The target is a cation diffusion facilitator family transporter from Rhodospirillales, possibly a single domain of it.

Target sequence: MRSLGVLMDRELPDSERKRVREVVLSHPEARGLHDLRTRSTGTGEHIEFHLELDPDLTLARAHDITDDIEQHLRAAFPTAEFTIHQEPAGLEDERLDHRLRR

Starting minibinder sequence: GFKRYEADQMEDIDGLDFRAFARAKSDAEFKAVARRYGLRVKVLKGKSATRYSFVHRGRLWTLARSKSRVVLSELSSDSAEAWLRAQ

Modelled complex:
């Protein structure tokens, strides 16, 4: 019997997290990705992140881009479930860049 | 690692003329360019972009075309291995 200390959710390996980023960022309209959270589930993986898109997109266009990225992700990770949060590009980077850039 | 090239950054990379791939106007034209190099292309057509993917020298290459942009991505060998297994 395994100890209770072994029974915990873990992030996917760094190589798998990198692969998620590569799939997402290969879309021409993807401006960035942050807050990537991954974990194994009983039957696959749960993958969640914030997708940075052009802030001037219409809602319909942003939806289509996100659907395309999810389609690509499903092909690459067939047992995974995805939660994708759309965010305007530059807003998060601007806050961080102004505080970290000097 | 991962590298991303915009249309004006495309050149001969690893023996492939990516400017020729970027100029292709249809799936058939893209496949014709790829055939010159013996590459097999998978096409994924979406609502916002079309992606052309192939493996070359152990890396996964994806050229993606939206209405306004053409972007080439060079993905890792781990991505190429995973992609090949899914084919």
């Amino acid at each position: 019997m395994r100890s209770l200390g072994v029974l915990m959710d873990r992030e996917l390996p760094d190589s798998e997290r990198k692969r998620v980023r590569e799939v997402v960022l290969s879309h021409p309209e993807a401006r960035g990705l942050h807050d990537l959270r991954t974990r194994s589930t009983g039957t696959g993986e749960h993958i969640e992140f914030h997708l940075e898109l052009d802030p001037d997109l219409t809602l319909a266009r942003a939806h289509d881009i996100t659907d395309d990225i999810e389609q690509h992700l499903r092909a690459a990770f067939p047992t995974a479930e995805f939660t994708i949060h759309q965010e305007p590009a530059g807003l998060e980077d601007e806050r961080l860049d102004h505080r970290l850039r000097r | 690692g991962f590298k991303r090239y915009e249309a004006d950054q495309m050149e001969d990379i690893d023996g492939l003329d990516f400017r020729a791939f970027a100029r292709a106007k249809s799936d058939a034209e893209f496949k014709a360019v790829a055939r010159r190099y013996g590459l097999r292309v998978k096409v994924l057509k979406g609502k916002s972009a079309t992606r052309y993917s192939f493996v070359h020298r152990g890396r996964l290459w994806t050229l993606a075309r939206s209405k306004s942009r053409v972007v080439l991505s060079e993905l890792s060998s781990d991505s190429a291995e995973a992609w090949l297994r899914a084919q």

All structures were computed, and each effect came from comparing predicted interfaces rather than from measurement.

The first mutant changed S to T at binder position 76, and predicted binding stayed about level. In this loop, serine had hydrogen-bonded to target E22 through both side chain and backbone. Threonine kept those bonds and reached target K18, while the neighbouring binder S77 gained contacts. Others lapsed, including the bond from binder S79 to E22, so gains and losses may have cancelled. The parent sequence was retained.

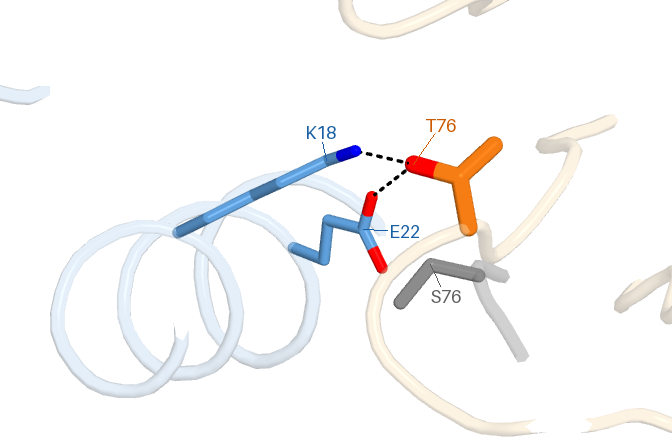
S to T at position 76 beside target K18 and E22, with the old side chain gray, the new one orange and target residues blue. In every panel, a dashed line is a polar contact in that particular model; a bond that most other predictions lack is treated as absent in the text.

Carrying S to Q at position 73, the binder was predicted to be much weaker than the parent sequence. The serine, on strand 5, had rested against target S26. Glutamine kept that contact and added a hydrogen bond to the backbone of target E22, but the side chain of binder S76 lost its bond to E22. The longer residue may have disturbed a close fit.

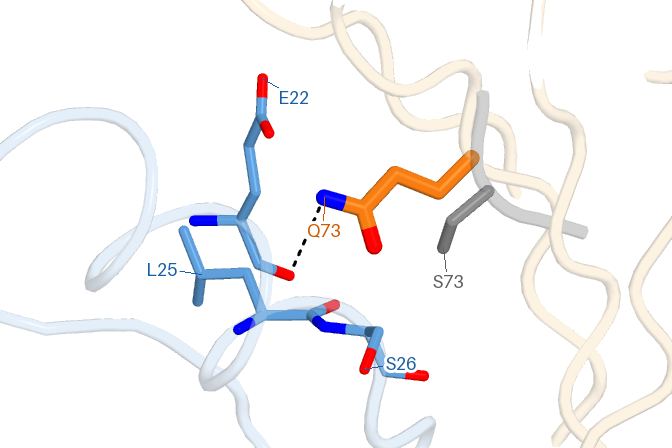
S to Q at position 73, with target E22, L25 and S26.

Introduced into strand 3, R to G at position 51 severely compromised the modelled affinity. Arginine had both packed against and hydrogen-bonded to target H72, and without it no reliable binding arrangement emerged. Glycine offered nothing to cover the histidine and may also have loosened the strand.

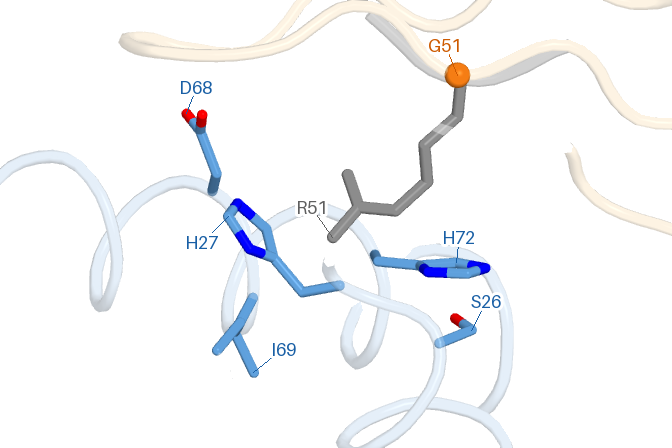
R to G at position 51, overlaid on the parent's pose, with target S26, H27, D68, I69 and H72.

The computed outcome of R to E at position 4 was strongly negative for binding. From strand 1, arginine had hydrogen-bonded to the backbone of target L25, H27, P28 and A30 and lain against P28. The mutant could not be placed on the target with confidence. Backbone carbonyls at the end of a helix suit a positively charged donor, a role that glutamate presumably could not fill.

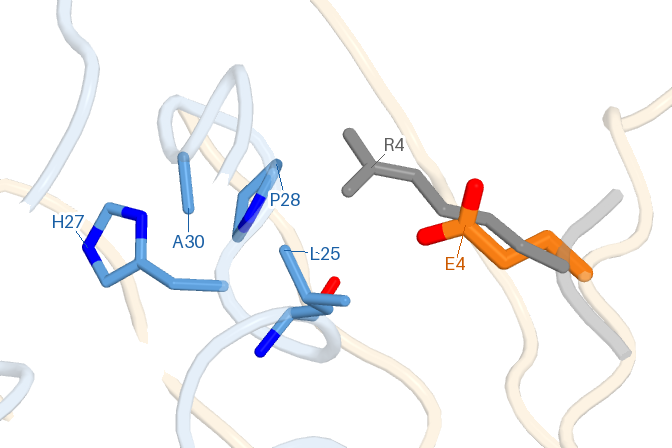
R to E at position 4, with target L25, H27, P28 and A30.

The model suggested that R to W at position 69 greatly hindered recognition. This loop arginine had donated a hydrogen bond to the backbone of target P28, whereas tryptophan left the position of the whole binder uncertain. A broad, rigid ring was probably unable to reach the carbonyl as the flexible arginine had.

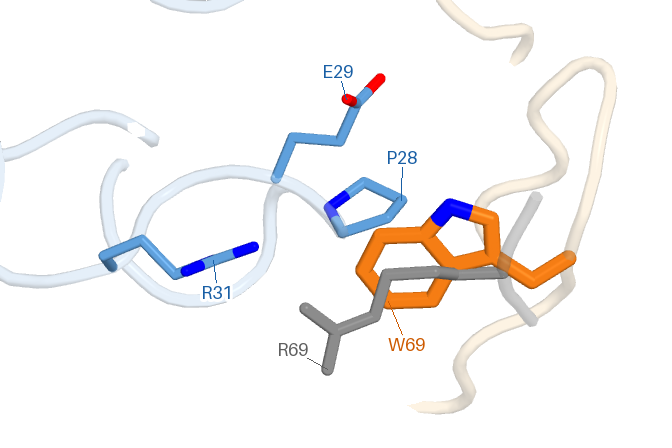
R to W at position 69, with target P28, E29 and R31.

For V to E at position 71, predicted binding moved sharply downward. Valine on strand 5 had packed against target P28, and the mutant yielded no trustworthy complex. Glutamate likely brought a charge against the nonpolar proline ring, close to the acidic target E29.

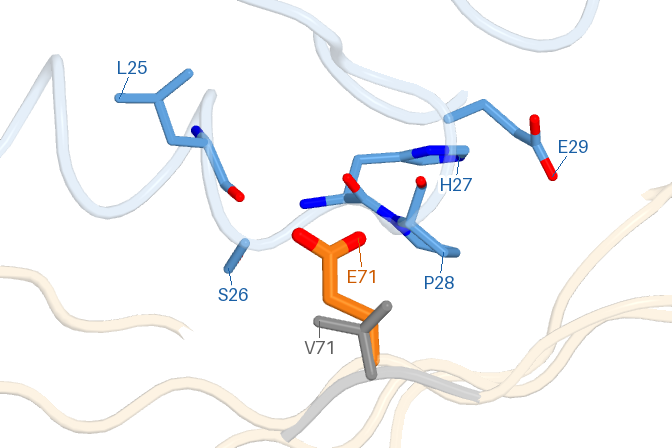
V to E at position 71, overlaid on the parent's pose, with target L25, S26, H27, P28 and E29.

With F to L at position 2, the binder was expected to be far weaker. Phenylalanine, in the N-terminal loop, had spanned target E22 and L25. Leucine touched only L25, and binder R4 lost its bond to the backbone of target H27. Hydrophobicity alone seemed insufficient where the wider ring had covered more of the helix.

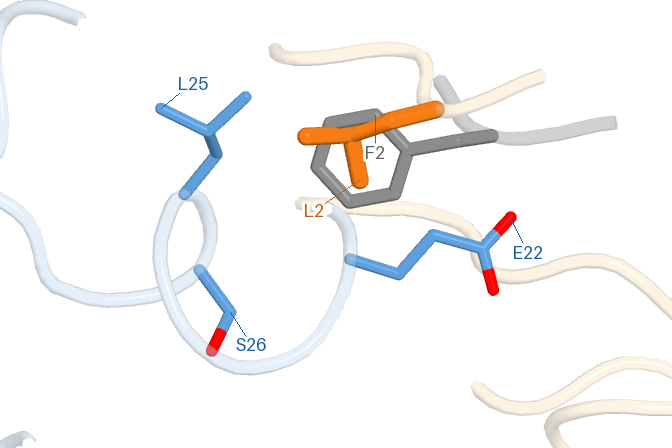
F to L at position 2, with target E22, L25 and S26.

Placed in helix 3, A to S at position 82 lowered the predicted affinity. Serine preserved alanine's packing against target R19 and added a hydrogen bond to it. However, binder R4 let go of target H27 and binder L44 of target H72. The new bond, which would have to compete with water, apparently did not repay those losses.

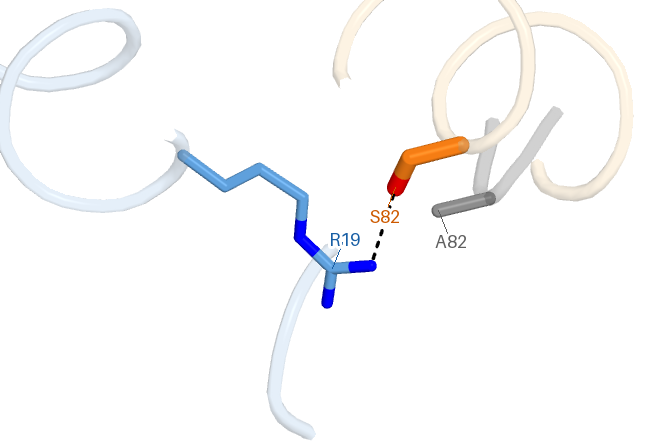
A to S at position 82, with target R19.

Computed against the parent sequence, L to F at position 44 was positive for binding. Leucine on strand 2 had packed against target H72, while phenylalanine settled against the adjacent Q71. The larger, flatter side chain may have fitted this helical surface more closely. This mutant became the parent sequence.

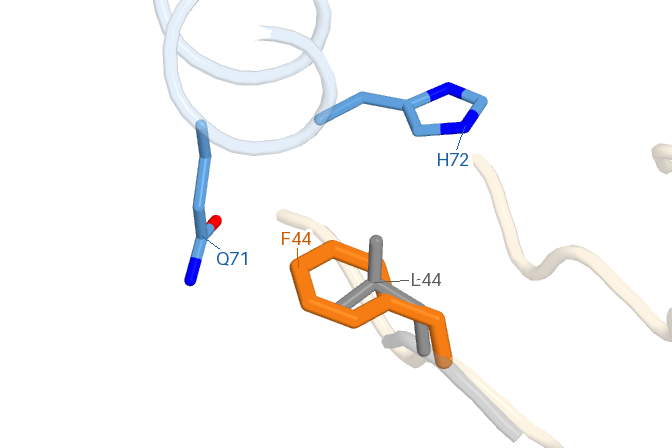
L to F at position 44, with target Q71 and H72.

In the model, A to T at position 64 hindered recognition. Both residues touched target P28 from strand 4, but with threonine, binder A49 lost its packing on P28 and binder S66 its packing on P28 and E29. The branched side chain probably held its neighbours away from the target loop.

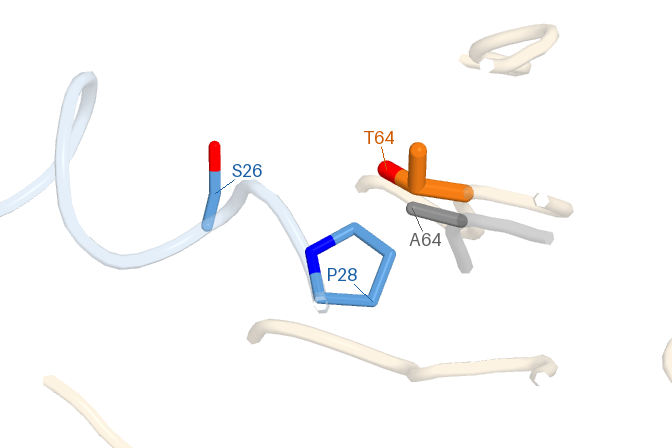
A to T at position 64, with target S26 and P28.

The predicted direction for L to H at position 75 was downward. Leucine had leaned on target E22 from a loop. Histidine did the same and added a hydrogen bond, and binder F44 gained contact with target H72. These contacts did not account for the decline, and the substitution was discarded.

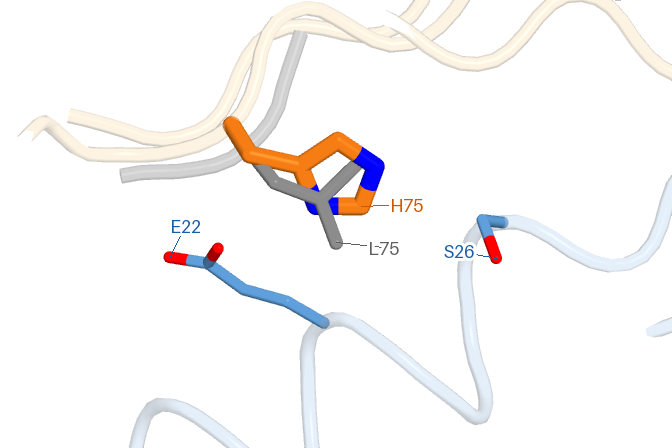
L to H at position 75, with target E22 and S26.

Bearing R to Y at position 51, the binder was predicted to be stronger than the parent sequence. Tyrosine gave up arginine's hydrogen bond to target H72 but packed against both H72 and H27. Binder F44 and W83 also came onto H72, although binder R4 and A82 lost packing on target P28 and R19, respectively. Together with the glycine result, this suggested that the position needed bulk against the histidines, which an aromatic ring supplied especially well. The substitution joined F44 in the new parent sequence.

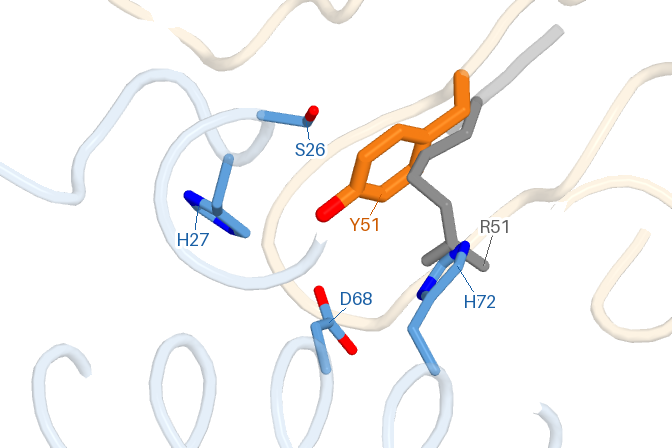
R to Y at position 51, with target S26, H27, D68 and H72.

Introducing S to Q at position 48 greatly reduced the computed affinity. The loop serine had bridged target H27 and D68 with hydrogen bonds while packing against D64 and I65. Glutamine kept the packing and the backbone bond to D68, but its side chain bonded to target R61 and D64 instead, and binder W83 came away from target H72. A short hydroxyl side chain appeared better suited to linking the target's loop and helix.

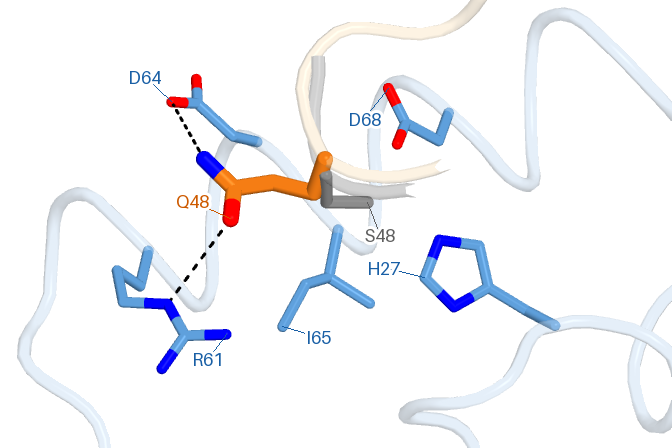
S to Q at position 48, with target H27, R61, D64, I65 and D68.

The calculation for T to L at position 62 came out strongly negative for binding. Either residue only grazed target S26 from strand 4, yet with leucine the binder shifted on the target and its F44 lost contact with target H72. The effect was probably indirect, perhaps arising from altered packing within the binder.

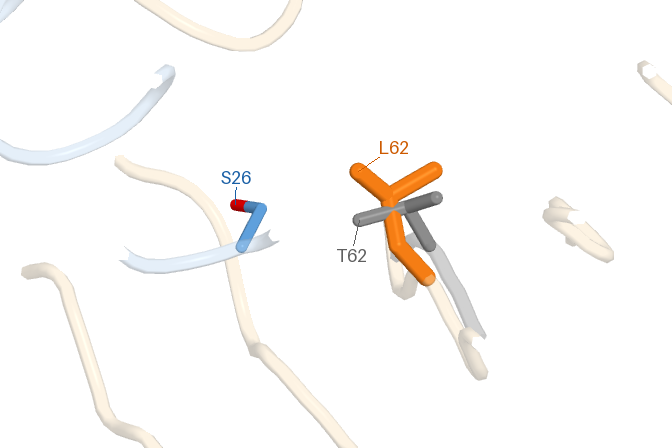
T to L at position 62, with target S26.

According to the model, R to A at position 4 badly impaired recognition. In this parent sequence, arginine bonded to the backbone of target L25 and A30, whereas alanine made no lasting contact. Since a neutral residue also fared poorly, the earlier loss with glutamate probably reflected the missing arginine as well as any repulsion.

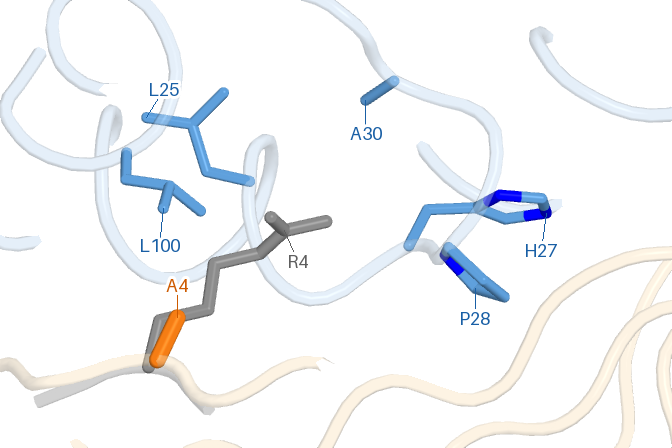
R to A at position 4, with target L25, H27, P28, A30 and L100.

For K to E at position 47, computed binding fell steeply. This loop lysine had formed a salt bridge with target D67, packed against D64 and bonded through its backbone to D68. With glutamate, no dependable bound structure was found, most plausibly because the acidic patch repelled it.

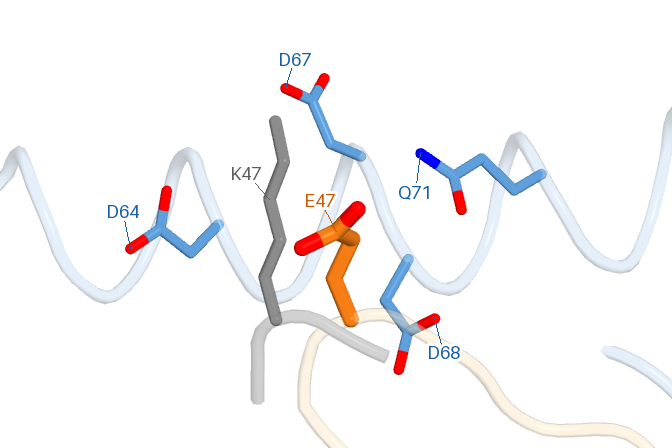
K to E at position 47, with target D64, D67, D68 and Q71.

Carrying F to L at position 44, a return to the original residue, the binder was predicted to be weaker. Phenylalanine by then covered both target Q71 and H72. Leucine reached only H72, and binder W83 lost its contact with that histidine. The aromatic ring was thus preferred with either arginine or tyrosine at position 51, and it stayed.

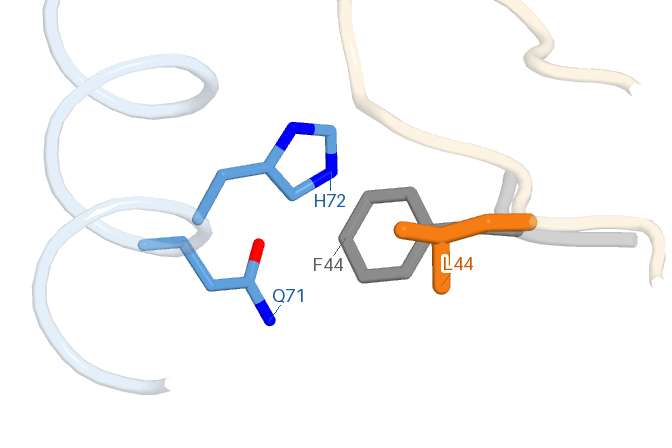
F to L at position 44, with target Q71 and H72.

Introduced into helix 3, S to V at position 79 diminished the expected affinity. Serine had hydrogen-bonded to target E22, while valine merely packed against E22 and R19. Nonpolar contact with charged residues seemed a poor exchange for a hydroxyl that satisfied the carboxylate.

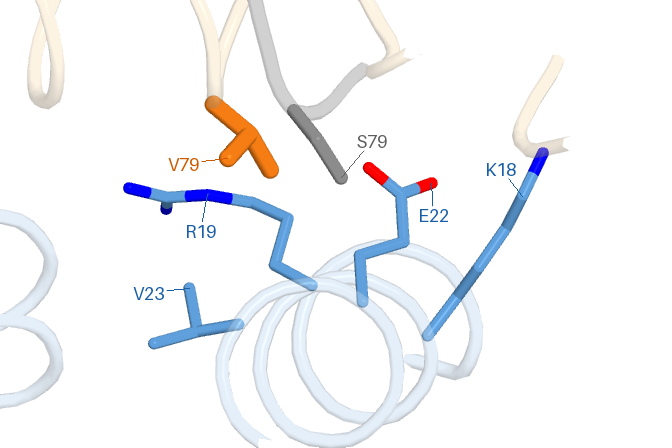
S to V at position 79, with target K18, R19, E22 and V23.

Compared with the parent sequence, S to G at position 73 was computed to be very unfavorable for binding. Serine only brushed target S26 in this background, and glycine had no persistent contact. So small a change in contact did not explain the loss, though glycine may have destabilized strand 5. With glutamine also disfavored, the position appeared to need a small side chain.

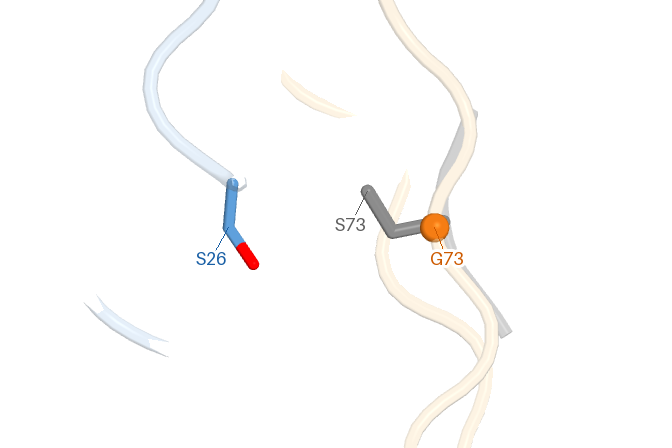
S to G at position 73, with target S26.

The best design overall combined L to F at position 44 with R to Y at position 51. It had a confidently modelled interface and was predicted to bind far better than the starting binder.

Final sequence: GFKRYEADQMEDIDGLDFRAFARAKSDAEFKAVARRYGLRVKVFKGKSATYYSFVHRGRLWTLARSKSRVVLSELSSDSAEAWLRAQ

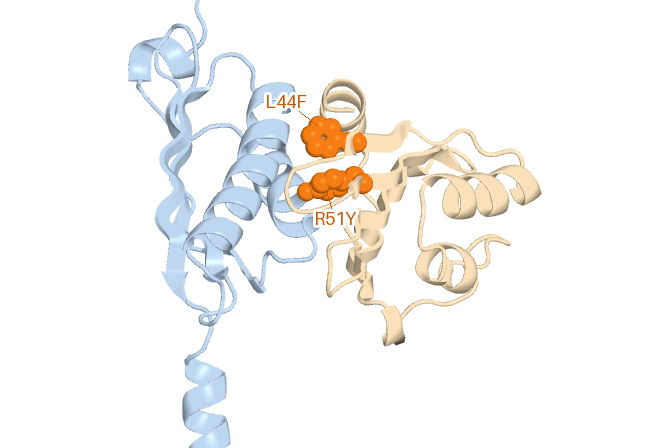
The whole final complex, with the target pale blue, the binder pale orange and the side chains that differ from the start as orange spheres.

The predictions favored aromatic side chains around target H72, with binder F44 extending to target Q71, Y51 extending to target H27, and W83 packing alongside. The wider ring of binder F2 was likewise preferred to leucine over target E22 and L25. Along the target loop around P28, they favored arginines at binder positions 4 and 69 to bond to the backbone, with compact, nonpolar A64 and V71 against the proline.

The target's acidic helix face was best served in the models by a positive charge at binder position 47, paired with target D67, and a serine at 48, bridging target H27 and D68. Near target E22, they favored a hydroxyl at binder position 79, accepted serine or threonine at 76, and preferred leucine to histidine at 75.

The predictions disfavored glutamate at binder positions 4, 47 and 71, glycine at strand positions 51 and 73, and the larger residues tried at 48, 62, 64, 69 and 73. New hydrogen bonds at 73, 75 and 82 all accompanied weaker predicted binding, so the models favored broader aromatic packing near the target's histidines while the existing polar anchors stayed in place.